The target is a tRNA-splicing endonuclease subunit Sen15 domain-containing protein from Cunninghamellaceae.

Target sequence: MSALLTSQYNNVQTLALQFPETSALILQVYQDLALNKQWKTIQPISIPDLQTCVLHCREPGSDWLVIVPIRHDQELSLNKITQTFGILENTQLAENIPFKKLTFGIVARDSTVLYYHISKDLVPPKEH

Starting minibinder: DEEEEEGVRGFSLRRRRRGRRQSRRARRLLAESVRRLFRDLGLPLEIAEEVAEAIERDAEISSFVLPVGRYQIEAEASQ

Predicted complex (target, then binder):
């Protein structure tokens, strides 16, 4: 791990430790984004109503994402998806328009990460 | 241009011509997640098997797109 990533890693780790049941998941998703995908902008944000830290992040030249780390055996029902959108819409992350997209970062047993990108209402975005 | 779509029983598989080929581990994981997602969402498991097999056979498939209810879910593996 390069020295350039050490301070960002420490920041993520500090916040993740507030949620010991998911801290390893948070760090594994962070490492996938920072090391494998080489994203430069990864901001940990505490969301107590989800009992975890999420990653507010972006690939350069792309829109921001909110990534919720979860374990591979966690059930994802339509109700859970709807509840997660509702919680995130009540945070400062959704300050101007309805929260339209969320991502689950699913950490497999072998530390490979799957991403479920979930869009609602399937309305074409006007932003370019 | 950077992706192509292929339909399987009304669901979409995407290929990225400029993306990396998926490793066997990534394809296996994505295929297993399709089955799990269909089970969790109450969708037909026969179709999940067909989609999963298509994903495992083709390293150029980078993601799976599933419209369900008011949502669209795109699943992709990191590697």
């Amino acid at each position: 791990m390069s020295a350039l990533l050490t301070s960002q890693y420490n920041n993520v780790q500090t916040l993740a430790l507030q949620f010991p049941e998911t801290s390893a998941l948070i760090l594994q998703v962070y490492q996938d984004l920072a090391l494998n995908k080489q994203w430069k902008t990864i901001q940990p944000i505490s969301i107590p109503d989800l009992q975890t830290c999420v990653l507010h992040c972006r690939e350069p030249g792309s829109d921001w994402l909110v990534i919720v780390p979860i374990r591979h055996d966690q059930e994802l029902s339509l109700n859970k998806i709807t509840q997660t959108f509702g919680i995130l819409e009540n945070t400062q992350l959704a300050e101007n328009i309805p929260f339209k997209k969320l991502t689950f970062g699913i950490v497999a047993r072998d530390s490979t990460v799957l991403y479920y990108h979930i869009s609602k209402d399937l309305v074409p975005p006007k932003e370019h | 241009d950077e992706e192509e779509e292929e339909g399987v029983r009304g669901f979409s598989l995407r290929r990225r011509r400029r993306g990396r080929r998926q490793s066997r581990r990534a394809r296996r994981l994505l295929a297993e997640s399709v089955r799990r997602l269909f089970r969790d969402l109450g969708l037909p498991l026969e179709i999940a098997e067909e989609v999963a097999e298509a994903i495992e056979r083709d390293a150029e498939i980078s993601s799976f797109v599933l419209p369900v209810g008011r949502y669209q879910i795109e699943a992709e593996a990191s590697q």

All structures and effects described here come from computation, not from experiment.

Binder R36 hydrogen-bonds to the backbone of target H72, and binder A75 rests on target Y116. Should I expect R36M with A75K to leave binding intact, or change it?

Prediction: Leave it about intact, so the starting sequence remains the working design. M36 trades the hydrogen bond for contact with target Y116, and K75 lies across target L114 and Y116. Binder E76 loses its hydrogen bonds to the target, so gains and losses may cancel.

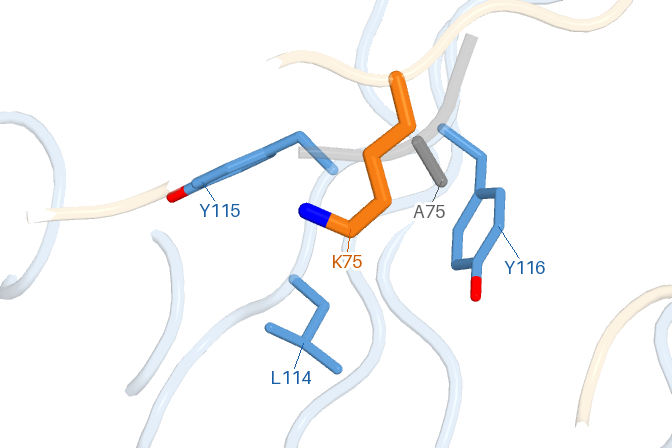
A75K beside target L114, Y115 and Y116, with the old side chain gray, the new one orange and target residues blue. Only one of the repeated predictions is pictured each time, with dashes for its possible hydrogen bonds; only those that persist from model to model count as bonds in the text.

Binder D40 sits near the like-charged target E75 and hydrogen-bonds to the target L76 backbone. Binder E76 pairs with the backbone of target Y115 and hydrogen-bonds to target H117. Do D40E and E76I reduce binding?

Prediction: No, binding holds, and the working design is unchanged. E40 loses its hydrogen bond and stays near the negative charge. I76 keeps the backbone pairing and still touches H117, suggesting that a side-chain hydrogen bond is optional here.

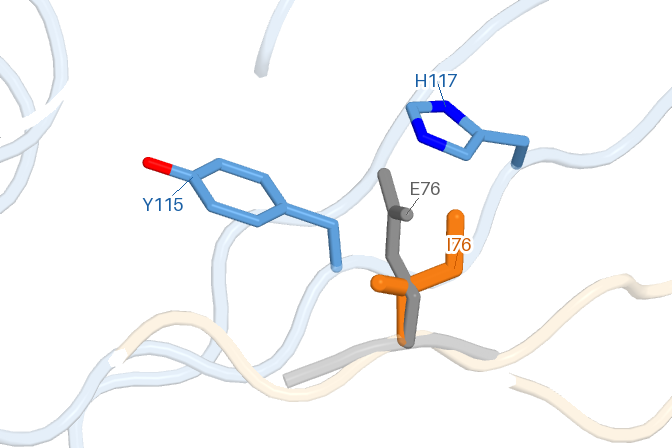
E76I with target Y115 and H117.

At the end of the binder's fourth strand, A77 grazes target V113 and L114, while Q79 brushes target N36. Do A77V and Q79E undermine what the working design does well?

Prediction: No, they build on it, and this mutant becomes the working design. V77 packs against target L114, E79 forms a backbone hydrogen bond with target N36, and binder S78 gains contacts with target N36 and Y115. Together the substitutions seem to fasten the strand's end.

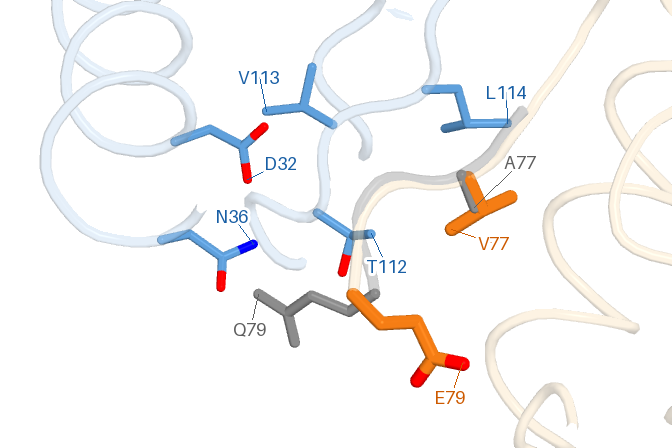
A77V and Q79E with target D32, N36, T112, V113 and L114.

Binder R36 now hydrogen-bonds to the backbone of target D73. Binder Y71 nestles among target L78, I81, F85, I118 and K120 and hydrogen-bonds to target T82. If the binder carried R36Y and Y71T, would binding get stronger?

Prediction: No, it would weaken sharply. Y36 finds no lasting partner, and T71 only skims the target. Threonine is probably too short to fill the largely hydrophobic pocket, though the change at 36 may contribute.

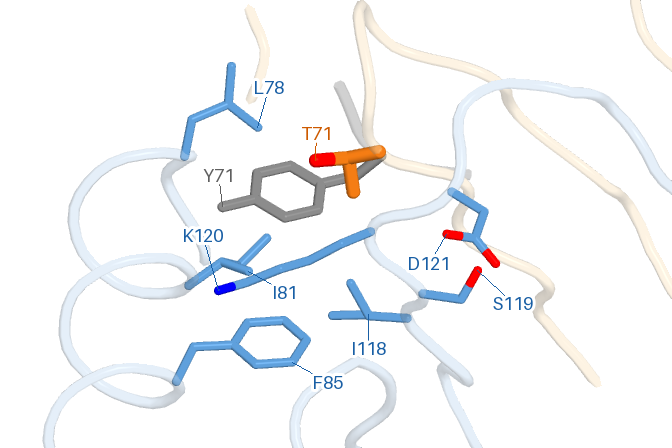
Y71T with target L78, I81, F85 and I118 through D121.

Binder R70, in a loop, makes a backbone hydrogen bond with target D121, and binder I73 lies against target Y116 and I118. Which tag fits the R70N, I73W mutant: better, worse or tie?

Prediction: Worse. N70 loses that bond. W73 keeps both neighbors and reaches target I81, but binder V68 comes off target L78. The bulky ring may crowd the site, or the looser loop may be responsible.

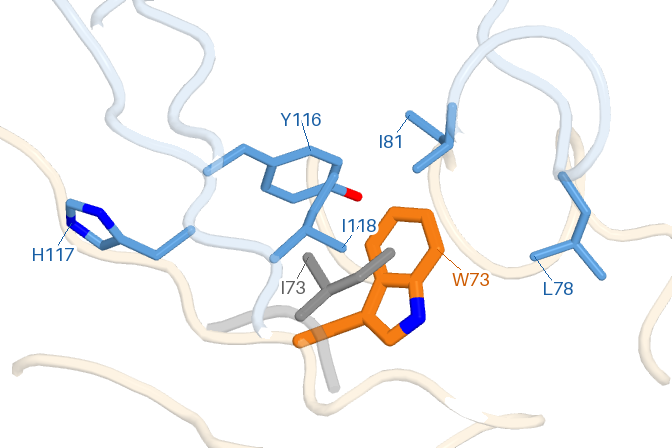
I73W with target L78, I81, Y116, H117 and I118.

L41, on the binder's helix, leans on target S77 and L78, while binder I73 covers target Y116 and I118. Is the L41A, I73T mutant a stronger or weaker binder than the working design?

Prediction: Much weaker. A41 no longer reaches the target, and T73 keeps its neighbors but brings a hydroxyl into oily surroundings. Both substitutions remove hydrophobic bulk, the likely cause.

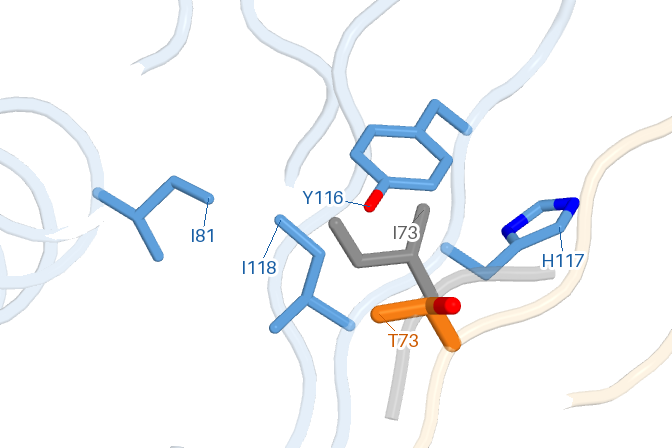
I73T with target I81, Y116, H117 and I118.

Binder E6, in the first strand, has no stable target contact, and binder E74 pairs its backbone with target H117. Should I expect E6L with E74V to preserve binding, or change it?

Prediction: Change it, for the better, and both substitutions enter the working design. The contacts stay the same and offer no explanation. Valine favors β-strands and may steady the pairing, although L6 could also help indirectly.

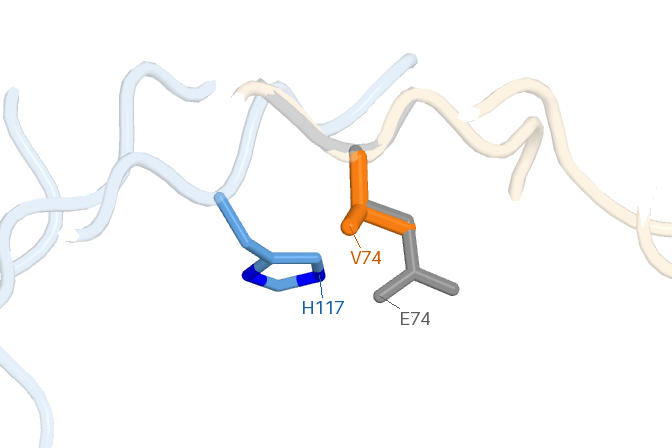
E74V with target H117.

Binder S33 touches target Y116. Binder S78 hydrogen-bonds to target D32, N36 and K37, pairs with the target V113 backbone and touches target Y115. Do S33F and S78W reduce binding?

Prediction: Yes, greatly. F33 still touches Y116, but the binder shifts: W78 sits against target W39 and H117 and pairs with Y115 instead, while binder L37 and D40 lose contacts. Tryptophan probably cannot fit serine's small polar niche, and F33 may add crowding.

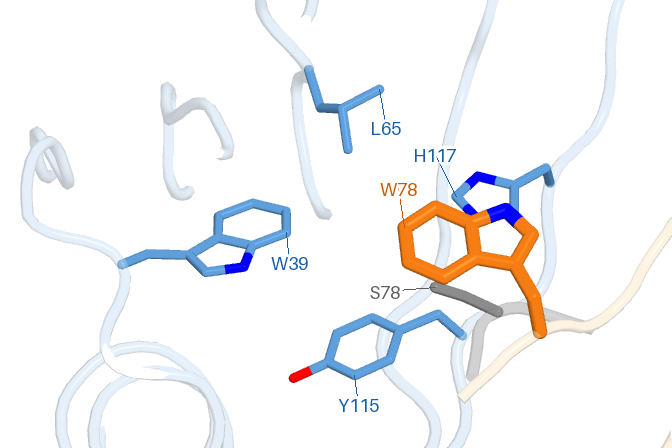
S78W with target W39, L65, Y115 and H117, the old binder overlaid on the mutant's pose.

Binder V74 pairs with target H117, and binder E79 makes a backbone hydrogen bond with target N36. Do V74A and E79R undermine the working design's hold on the target?

Prediction: Yes, severely. A74 keeps its pairing, but R79 loses the bond to N36, and binder S78 loses its bond to target K37. A positive charge near that lysine may be unwelcome, and alanine supports a strand less well than valine.

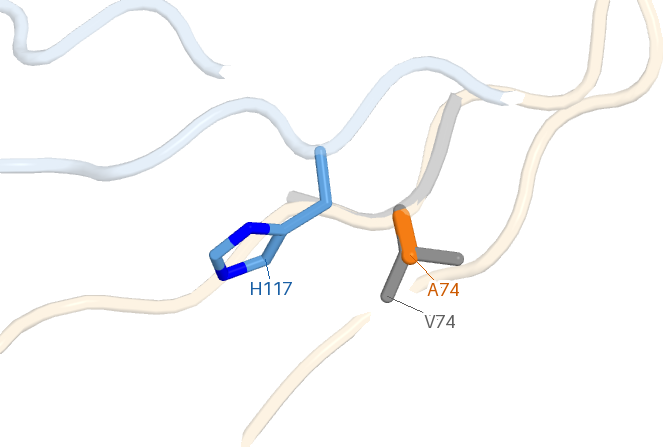
V74A with target H117.

Binder R70 now makes both a salt bridge and a backbone bond with target D121, while binder E76 engages target Y115 and H117. With R70K and E76A, would binding get stronger?

Prediction: No, it would stay about the same, and neither substitution is kept. K70 hardly meets the target, and A76 retains only its backbone pairing with Y115. Both original side chains appear dispensable.

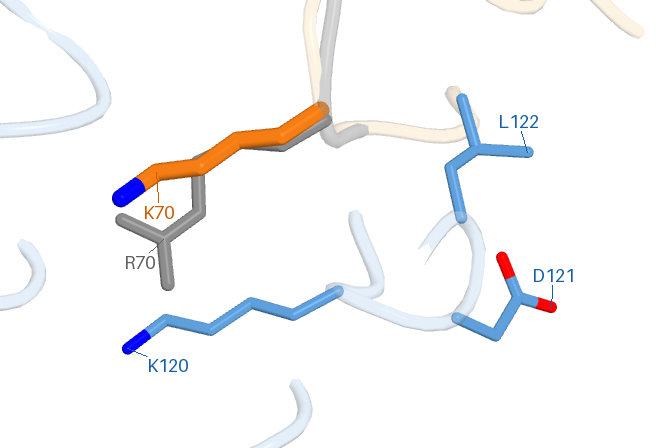
R70K with target K120, D121 and L122.

Binder Q72 pairs with the backbone of target S119 and touches target L122, and binder I73 contacts target Y116 and I118. Is the Q72S, I73L mutant best tagged better, worse or tie?

Prediction: Tie, so the working design stands. S72 gives up L122 but keeps the pairing, and L73 keeps both neighbors. Leucine presumably works because it matches isoleucine in size and hydrophobicity.

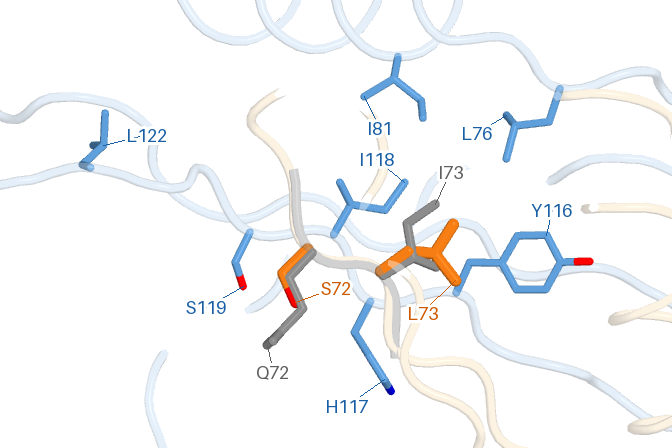
I73L and Q72S with target L76, I81, Y116 through S119, and L122.

Binder R25, on the helix, forms a salt bridge with target D110 and a hydrogen bond with target T112. Binder E76 bonds to target Y115 and H117. Does the R25F, E76M mutant bind more strongly or more weakly than the working design?

Prediction: Neither, it is about on par and is not carried forward. F25 rests against D110 and T112, and M76 keeps the backbone pairing and touches H117. Packing may compensate for the lost polar bonds, or those bonds may add little.

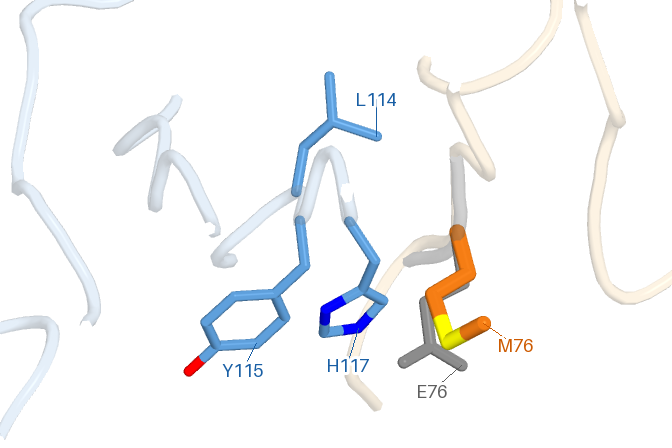
E76M with target L114, Y115 and H117.

Binder L37 presses on target Y116, and binder E76 both touches and hydrogen-bonds to target H117. Should I expect L37I with E76D to leave binding intact, or change it?

Prediction: Change it, for the worse. I37 largely withdraws from Y116, and D76 keeps its hydrogen bonds but loses the packing on H117. Since A76 also lacked that packing in a tied mutant, the altered shape at 37 is the likelier cause, though aspartate also suits strands poorly.

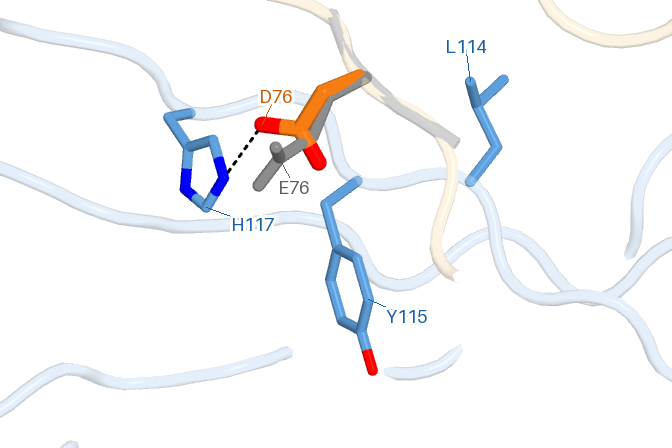
E76D with target L114, Y115 and H117.

Binder S78 hydrogen-bonds to target D32, N36 and K37, and the backbone of binder E79 also bonds with target N36. Do S78K and E79V reduce binding?

Prediction: Yes, they reduce it. K78 still pairs with target V113 but loses serine's side-chain bonds and lies against the like-charged target K37. V79 makes no lasting contact. Dismantling this polar network probably accounts for the decline.

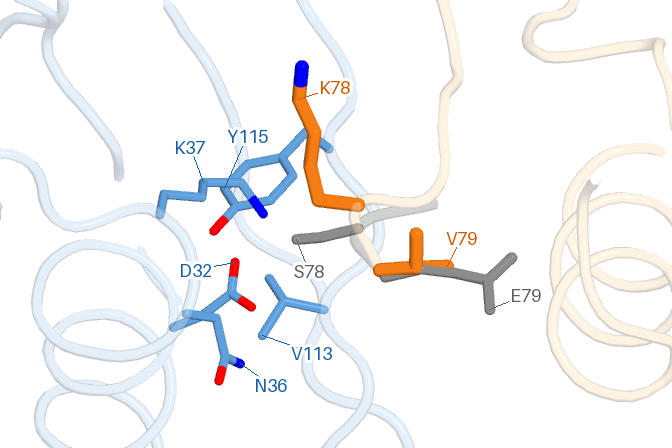
S78K and E79V with target D32, N36, K37, V113 and Y115.

Binder Y71 fills its pocket and hydrogen-bonds to target T82, while binder V74 pairs with target H117. Do Y71F and V74E undermine what the working design does well?

Prediction: Yes, they undermine it. F71 occupies the same pocket without the hydrogen bond, and E74 keeps its pairing. The missing hydroxyl may matter, but this mutant also reverses part of an earlier gain by restoring glutamate at 74.

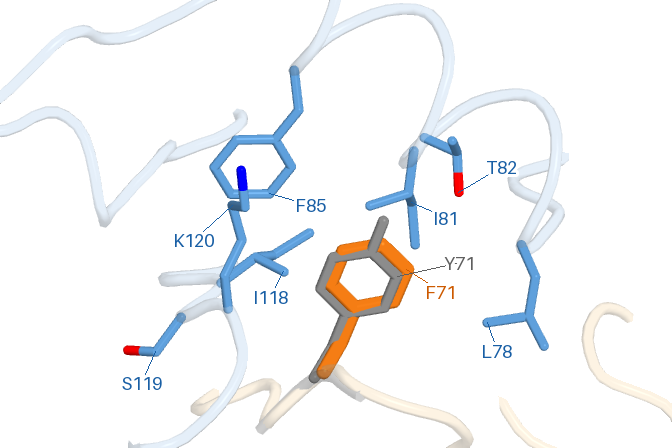
Y71F with target L78, I81, T82, F85, I118, S119 and K120.

Binder V68, in the third strand, touches target L78, which also lines the pocket around binder Y71. If the binder carried V68W and Y71A, would binding get stronger?

Prediction: No, it would be far weaker. W68 reaches target L78 and I81, but A71 leaves the pocket, and binder L41 loses target S77 and L78. Nearby bulk apparently cannot replace the tyrosine.

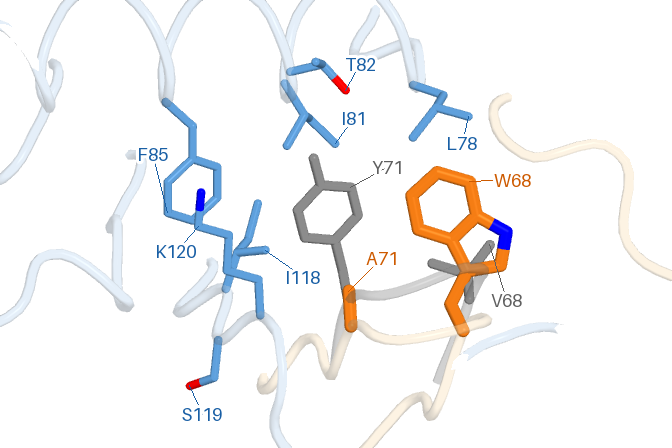
Y71A and V68W with target L78, I81, T82, F85, I118, S119 and K120.

The best design overall carries E6L, E74V, A77V and Q79E. It is predicted to bind far better than the start, with a confidently modelled interface.

Final sequence: DEEEELGVRGFSLRRRRRGRRQSRRARRLLAESVRRLFRDLGLPLEIAEEVAEAIERDAEISSFVLPVGRYQIVAEVSE

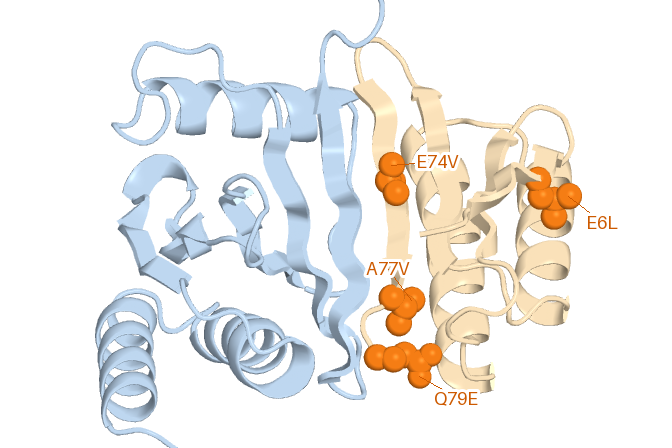
The final complex, with the target pale blue, the binder pale orange and the substituted side chains as orange spheres.

What does this target want from a binder? The predictions favor a strand that pairs with the target backbone from V113 to S119, with hydrophobic side chains alongside. Because substitutions came in pairs, individual preferences are inferences.

On the binder, the favored anchor is tyrosine at 71, filling the pocket of target L78, I81, F85 and I118 and bonding to target T82. Isoleucine or leucine at 73 and leucine at 37 cover target Y116, and leucine at 41 meets target L78. Valine suits 74 and 77. Serine at 78 and glutamate at 79 fit the polar patch of target D32, N36 and K37. Binder positions 25, 72, 75 and 76 look more tolerant, and 70 accepts lysine.

The predictions argue against small residues at binder positions 41 and 71, polar or oversized ones at 73, isoleucine at 37, bulk at 78, and positive charge at 78 or 79.